A helical minibinder against a HicB-like antitoxin

A tyrosine stands on one helix of the target, the HicB-like antitoxin domain of a toxin-antitoxin system protein, offering a broad aromatic ring to a partner. Beside this helix lie strands and loops rich in acidic and amide side chains. All structures and outcomes described here were computed, and no affinity was measured.

Target sequence: MSYQISIIIEKDEDGYYAYCPQLEGCQSQGDTVEEVKRNIQEAIELYLSTLSEEEKETLLNQEILTMSIEVNVA

Starting sequence of the 94-residue binder: SEAEKKIRRLKKFFRRFVRRLKRQHPGNPDINRLLDAMQAALDHVDDDDFDEALAEVEEEEEEAKRKGVNPFLIKALIISFDKFLEELLEALAQ

Predicted complex (target, then binder):
């Protein structure tokens, strides 16, 4: 069974972190993009493996859209 | 050693995990207490206080549930904590 899971990877002074907007609290850390990508995938798979079908539907019913918009500042 | 390096990285990553989640839930004492208990348990994983620290994690988990914290958030935190703990224990066994 496959699911569409959105992840966001961000970098700060501590390194890379990744999170899943559909799964509140599900995050991972890494020193490289490859490391954090591997870590968040493992975390998501583990988290989903503990859910009932009803819980998965509740959490994964969210649609995540990303877009760019133009803004103007003074 | 390689095991010591892995232990240091695991503790580093968990500290970053805790710091990030506290920023996302400012002023939520139930989440902060649970995260602090988890941090303490991993800090004590190889000493005599570990069993007591782990019991505190379980107590704070139940208290957060009682206080109405989002159960999916609690589950995500516990799953992450259990994963870090498992890897830390494996590294300590080497």
């Amino acid at each position: 069974m496959s699911y569409q899971i959105s992840i966001i990877i961000e970098k700060d002074e501590d390194g890379y972190y990744a999170y899943c907007p559909q799964l509140e609290g599900c995050q991972s850390q890494g020193d490289t993009v490859e490391e954090v990508k591997r870590n968040i995938q493992e975390a998501i798979e583990l988290y989903l493996s503990t859910l009932s079908e009803e819980e998965k539907e509740t959490l994964l019913n969210q649609e995540i859209l990303t877009m760019s918009i133009e803004v103007n500042v003074a | 050693s390689e095991a010591e390096k892995k232990i240091r990285r695991l503790k580093k990553f968990f500290r970053r995990f805790v710091r990030r989640l506290k920023r996302q839930h400012p002023g939520n004492p139930d989440i902060n207490r649970l995260l602090d208990a988890m941090q303490a348990a991993l800090d004590h994983v190889d000493d005599d206080d570990f069993d007591e620290a782990l019991a505190e994690v379980e107590e704070e988990e139940e208290e957060a549930k009682r206080k109405g914290v989002n159960p999916f958030l609690i589950k995500a935190l516990i799953i992450s904590f259990d994963k870090f703990l498992e890897e830390l224990l494996e590294a300590l066994a080497q």

That tyrosine, Tyr47, was surrounded by Phe72, Lys75, Ala76 and Ile79 from the binder's fourth helix. The binder's first helix lay across the target's strands, with Arg9 and Arg20 pairing with the target's Asp31 and Glu10. Each mutant was compared with the working design, the best one found up to that point.

When H25N was introduced into the starting design, predicted binding declined. The binder's His25 sat in a loop and only grazed the target's Glu24, yet with asparagine there the complex could not be modelled reliably. So faint a contact does not explain the loss, and histidine was kept.

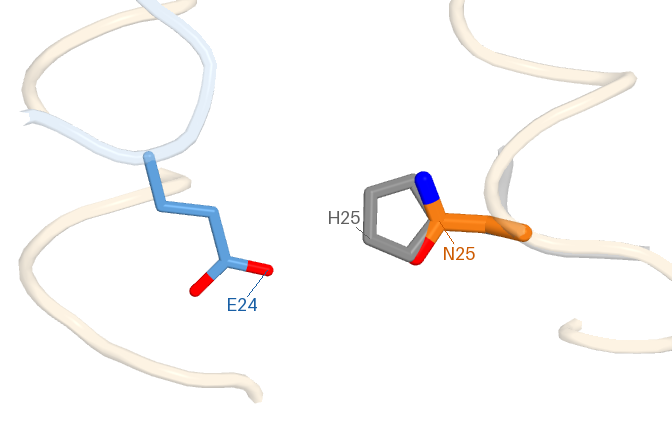
H25N near the target's Glu24, with the mutant laid onto the earlier design's pose, the old side chain gray, the new one orange and target residues blue. These views use one predicted model apiece and draw its polar contacts as dashes; the discussion ignores those that don't recur across predictions.

In the F72A mutant, the modelled association was about as strong as in the working design. The binder's Phe72 had rested against the target's Glu55 and Leu59 and made a backbone hydrogen bond to Tyr47. Alanine merely brushed the target's Tyr47 and Leu51, so the aromatic ring appeared dispensable. The replacement was not adopted.

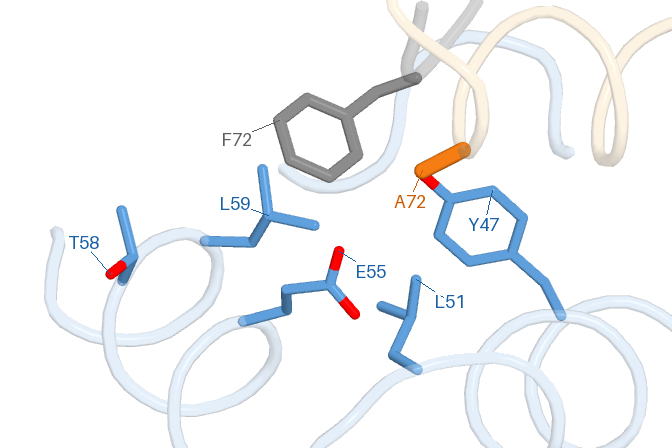
F72A with the target's Tyr47, Leu51, Glu55, Thr58 and Leu59.

For K12R/R20N, the binding outlook was likely negative. In the first helix, Lys12 had no steady partner, whereas Arg20 formed a salt bridge with the target's Glu10 and both hydrogen-bonded to and lay against its Tyr17. The mutant gave no dependable model of the complex. A short, neutral asparagine could plausibly not do the arginine's work, but the replacements were not separated, and neither was kept.

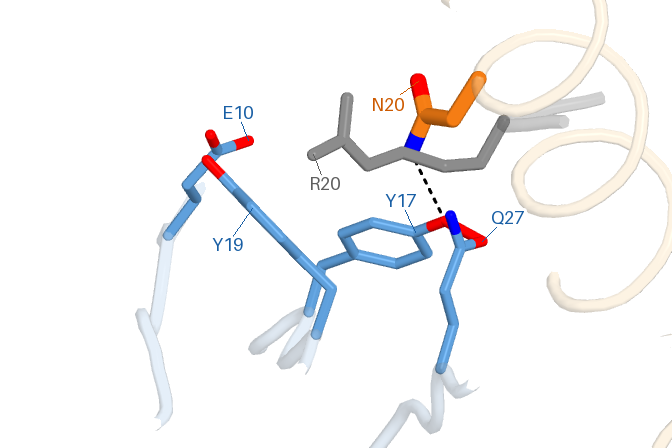
R20N with the target's Glu10, Tyr17, Tyr19 and Gln27.

Introducing F72L improved predicted binding. Leucine preserved the backbone hydrogen bond to the target's Tyr47 and the packing against Glu55 and Leu59, while the binder's nearby Lys75 gained a hydrogen bond to the backbone of the target's Thr50. Leucine may fill this spot more comfortably than a rigid ring while keeping contacts that alanine gave up. F72L entered the working design.

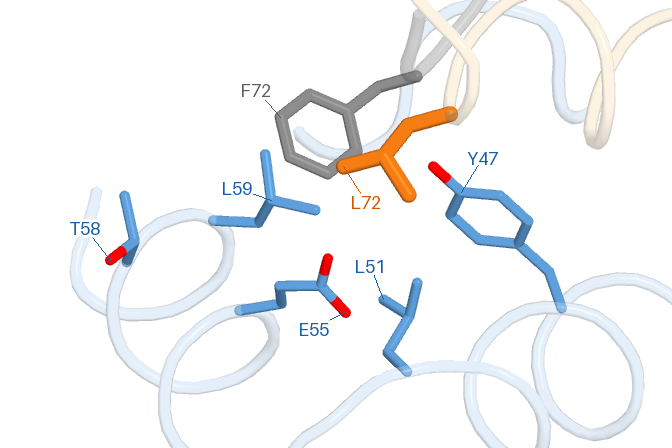
F72L with the target's Tyr47, Leu51, Glu55, Thr58 and Leu59.

The F84I mutant was computed to bind more weakly than the working design. Phe84, in the fourth helix, had covered the target's strand at Gln27, Ser28 and Gln29, and isoleucine scarcely reached Gln29. The first helix also shifted its contacts, losing those with the target's Asp12 and Tyr19 while gaining some with Tyr17. A broad ring seemed better suited to spanning the strand, and phenylalanine stayed.

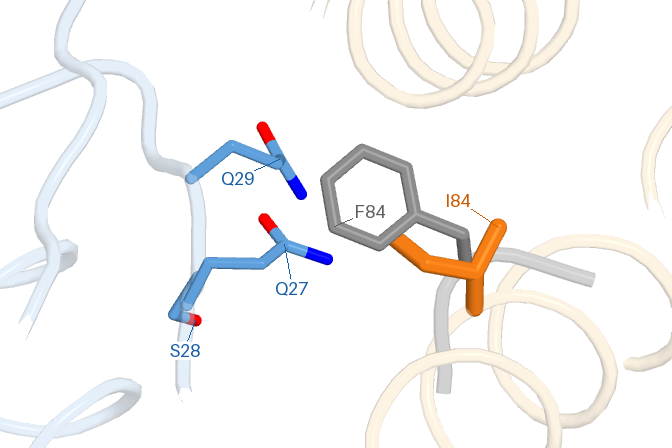
F84I with the target's Gln27, Ser28 and Gln29.

The binding forecast for F17G was favorable. The binder's Phe17, in the first helix, had pressed on the target's Gly25 and Gln27, whereas glycine made only glancing contact with the target's Tyr17 and Gln27. The binder's Arg20 exchanged its salt bridge to Glu10 for a hydrogen bond to Tyr17. Glycine usually destabilizes a helix, but removing the ring may have relieved crowding against the strands. F17G was carried forward.

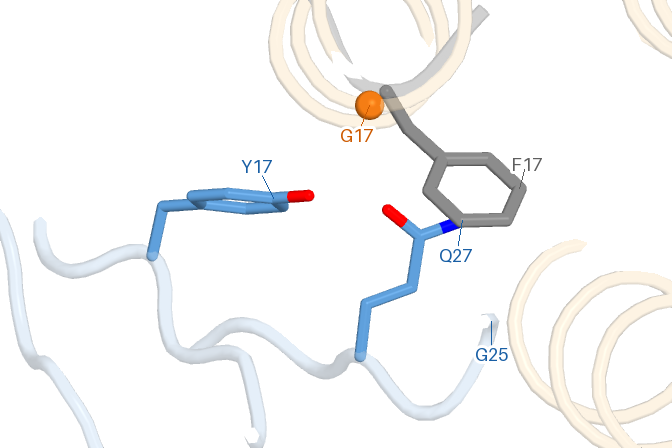
F17G with the target's Tyr17, Gly25 and Gln27.

With K83V/E87Q introduced, predicted binding fell. In the fourth helix, Lys83 had leaned on the target's Ala43, and the shorter valine found no steady partner. Gln87 hydrogen-bonded to the target's Gln29, which Glu87 had hardly touched. The new bond evidently did not make up for what was lost, and the pair was set aside.

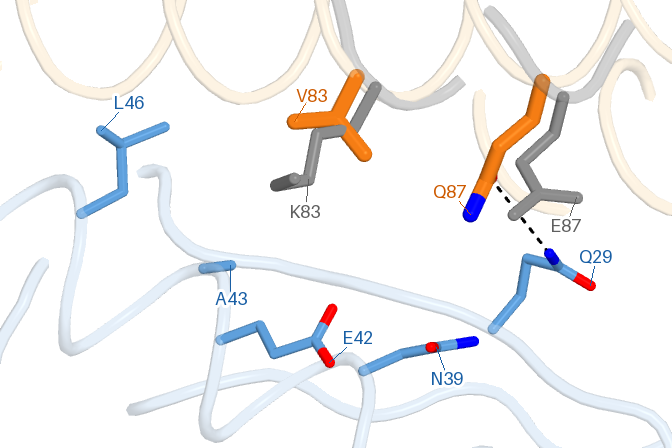
K83V/E87Q with the target's Gln29, Asn39, Glu42, Ala43 and Leu46.

In the R16Q/I79A mutant, the modelled association was far weaker. The binder's Arg16 had formed salt bridges with the target's Glu10 and Asp12 and lain against Tyr17, while neutral glutamine only skimmed Glu10 and Tyr17. The binder's Ile79 had nestled against the target's Leu46 and Tyr47, and alanine lost that hold. Other contacts, including that of the binder's Lys75 with Tyr47, also disappeared. Charge pairing and hydrophobic packing were removed together, so the loss could not be apportioned. Both replacements were dropped.

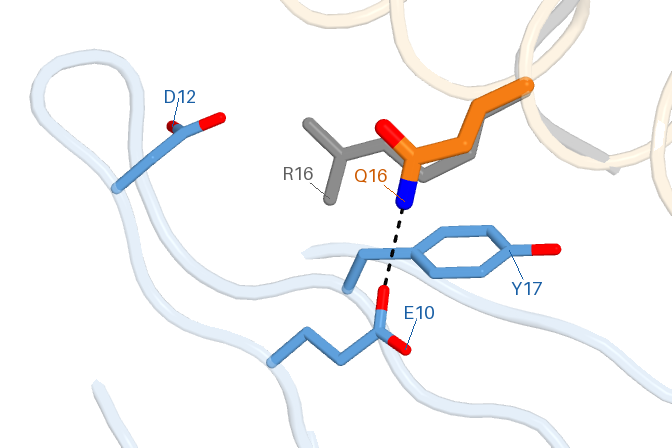
R16Q with the target's Glu10, Asp12 and Tyr17.

For L21N, the predicted effect on binding was unfavorable. Leu21, in the first helix, had rested on the target's Glu24, and asparagine made only faint contact with that residue and Gly25. The binder's Arg20 regained its salt bridge to Glu10 and its Gln24 settled against Glu24, without rescuing the mutant. Nonpolar bulk probably suited this position better, and leucine remained.

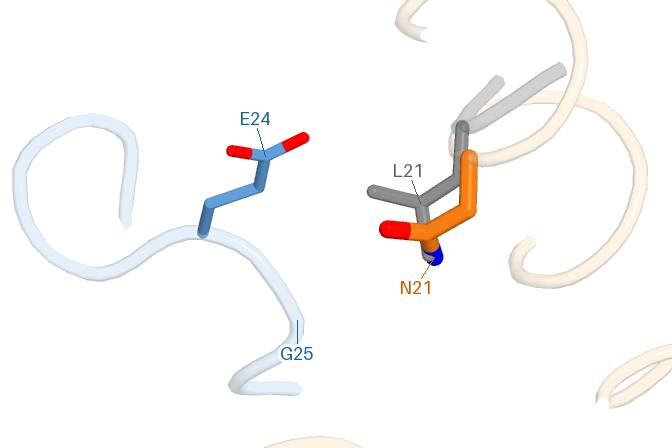
L21N with the target's Glu24 and Gly25.

When E87Q was introduced alone, predicted binding held steady. The binder's Gln87 again turned a marginal contact with the target's Gln29 into a hydrogen bond, but an added polar bond need not bring a net gain, since it competes with water. The result pointed to K83V as the likely source of the earlier pair's decline. The working design was unchanged.

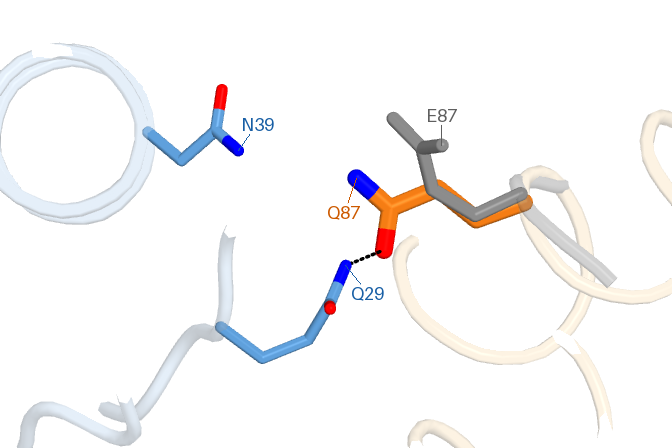
E87Q with the target's Gln29 and Asn39.

The L10I/E86R mutant was computed to bind more strongly than the working design. Ile10, in the first helix, lay against the target's Gln29 just as leucine had, and position 86, in the fourth, had no steady partner before or after. The contacts thus did not explain the gain. Exchanging a negative charge for a positive one might suit this acidic target, but neither replacement was tested alone. Both were carried forward.

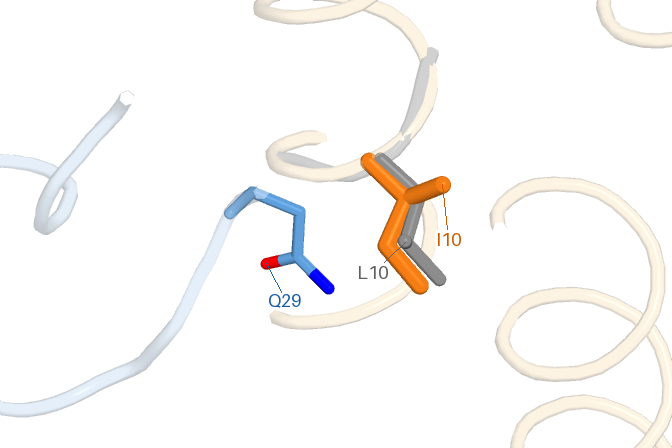
L10I with the target's Gln29.

The binding outlook for R16K/E87Q was likely positive. The binder's Lys16 kept arginine's salt bridge to the target's Glu10 and its contact with Tyr17, though not the bridge to Asp12. Gln87 once more hydrogen-bonded to the target's Gln29. E87Q had been neutral alone, which hints at a role for lysine, but the background had since changed and the two may have acted together. Both joined the working design.

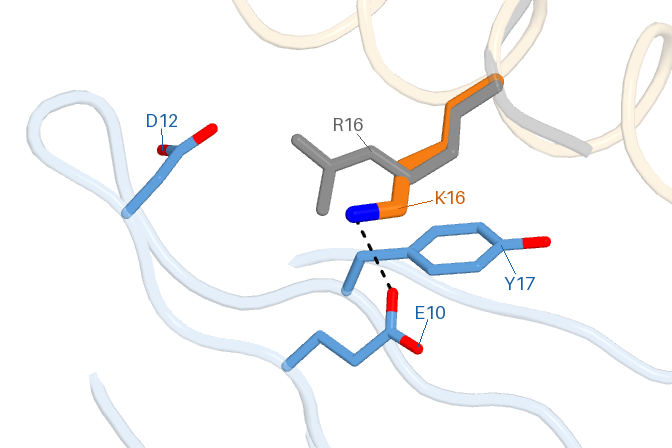
R16K with the target's Glu10, Asp12 and Tyr17.

Introducing G27D/K75T lowered predicted binding. The binder's loop position 27 had no lasting target contact as glycine or aspartate. Thr75 still met the target's Tyr47 but lacked lysine's hydrogen bond to the Thr50 backbone, and the binder's Leu72 lost its packing against Glu55 and Leu59. Threonine's short reach may have loosened this end of the fourth helix, although aspartate could also have disturbed the loop or added unwelcome negative charge. Neither was retained.

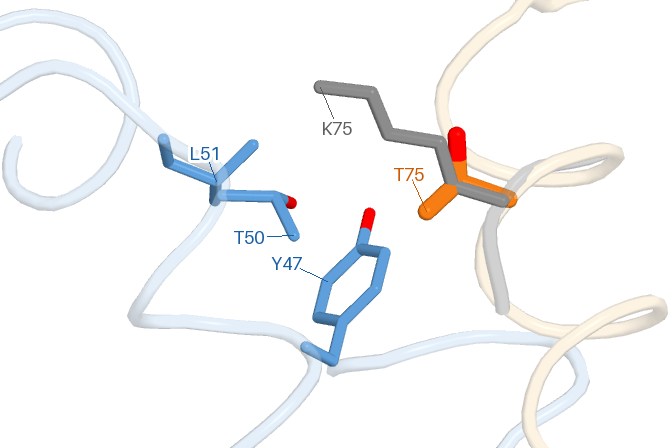
K75T with the target's Tyr47, Thr50 and Leu51.

In the G17S mutant, the modelled association was weaker than in the working design. Serine touched the target's Tyr17 more fully than glycine had and hydrogen-bonded to its Gln27, so the contacts alone would have suggested a gain. Since glycine outperformed both phenylalanine and serine, the binder may approach the strands best with no side chain here. Glycine stayed.

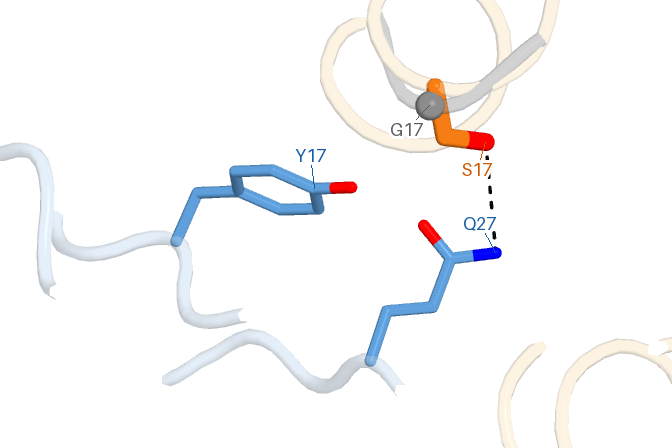
G17S with the target's Tyr17 and Gln27.

For S80E, the binding forecast was strongly negative. Ser80, in the fourth helix, had hydrogen-bonded to the target's Gln27 and to the backbone of its Gly25. Glutamate lay against Cys26 and Gln27 without those bonds. A longer, charged side chain was probably costly to bury where a small hydroxyl had fitted, and serine was kept.

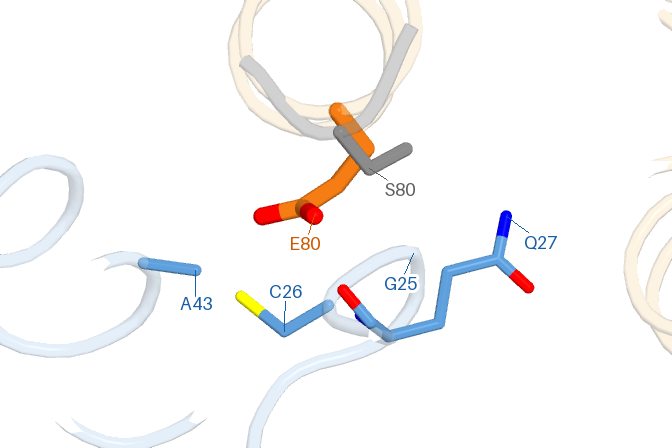
S80E with the target's Gly25, Cys26, Gln27 and Ala43.

When Q24L was introduced, predicted binding was essentially unchanged. The binder's Gln24, in the first helix, had only brushed the target's Glu24, and leucine made fuller contact with it. Extra nonpolar surface against a charged residue apparently offered little, and the replacement was not adopted.

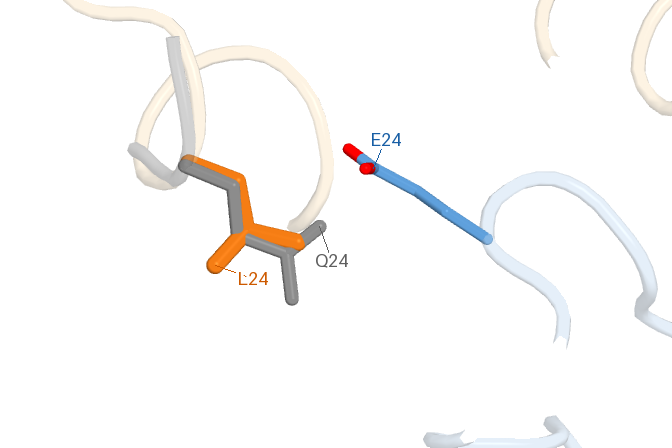
Q24L with the target's Glu24.

The K67E/F84I mutant was computed to bind more weakly than the working design. Position 67, in the third helix, had no steady target contact with either charge. Ile84 kept contact with the target's Gln27 but not Ser28 or Gln29, and the binder's Ser80 shifted its hydrogen bond from the Gln27 side chain to the backbone. New contacts from the binder's Lys12 and Leu77 did not compensate. The decline agreed with that of F84I alone, though K67E may have contributed, and both were discarded.

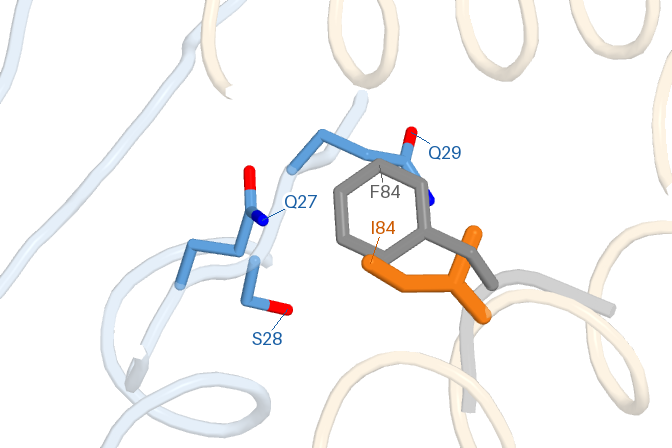
F84I with the target's Gln27, Ser28 and Gln29.

The best design overall therefore carried L10I/R16K/F17G/F72L/E86R/E87Q. It was predicted to bind far better than the starting design, and its interface was modelled with confidence.

Final sequence: SEAEKKIRRIKKFFRKGVRRLKRQHPGNPDINRLLDAMQAALDHVDDDDFDEALAEVEEEEEEAKRKGVNPLLIKALIISFDKFLRQLLEALAQ

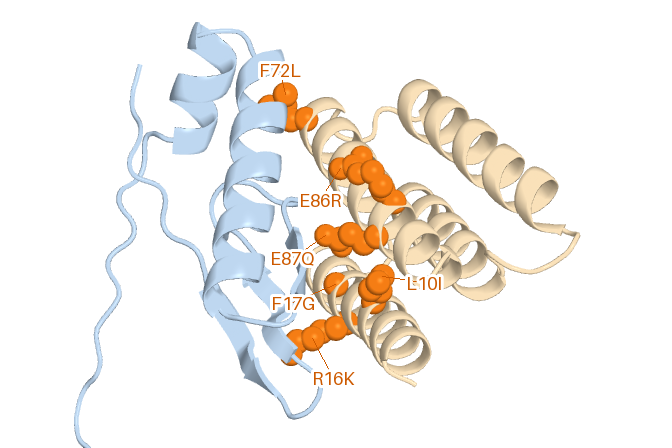
The whole final complex, with the target pale blue, the binder pale orange and side chains that differ from the start shown as orange spheres.

Along the binder's fourth helix, the predictions favored nonpolar packing around the target's Tyr47, with leucine at 72, alongside the retained Ala76 and Ile79. Long lysines at 75 and 83 reached the target's Thr50 backbone and Glu42, respectively. Position 80 called for a small hydrogen-bonding side chain facing the target's Gly25 and Gln27, and position 84 for an aromatic ring spanning Gln27 to Gln29.

Along the first helix, they favored glycine at 17 and leucine at 21, followed by histidine at loop position 25. The binder's Arg9, Lys12 and Lys16 paired with the target's acidic Asp31, Asp12, Asp14 and Glu10, while Phe13 and Arg20 met its Tyr17, although the support for these positions came from the models or from paired replacements. The predictions argued most strongly against glutamate at 80 and against removing the charge at 16 together with the bulk at 79. They also disfavored isoleucine at 84, valine at 83 and serine or phenylalanine at 17, and an added contact was not by itself a reason to expect tighter binding.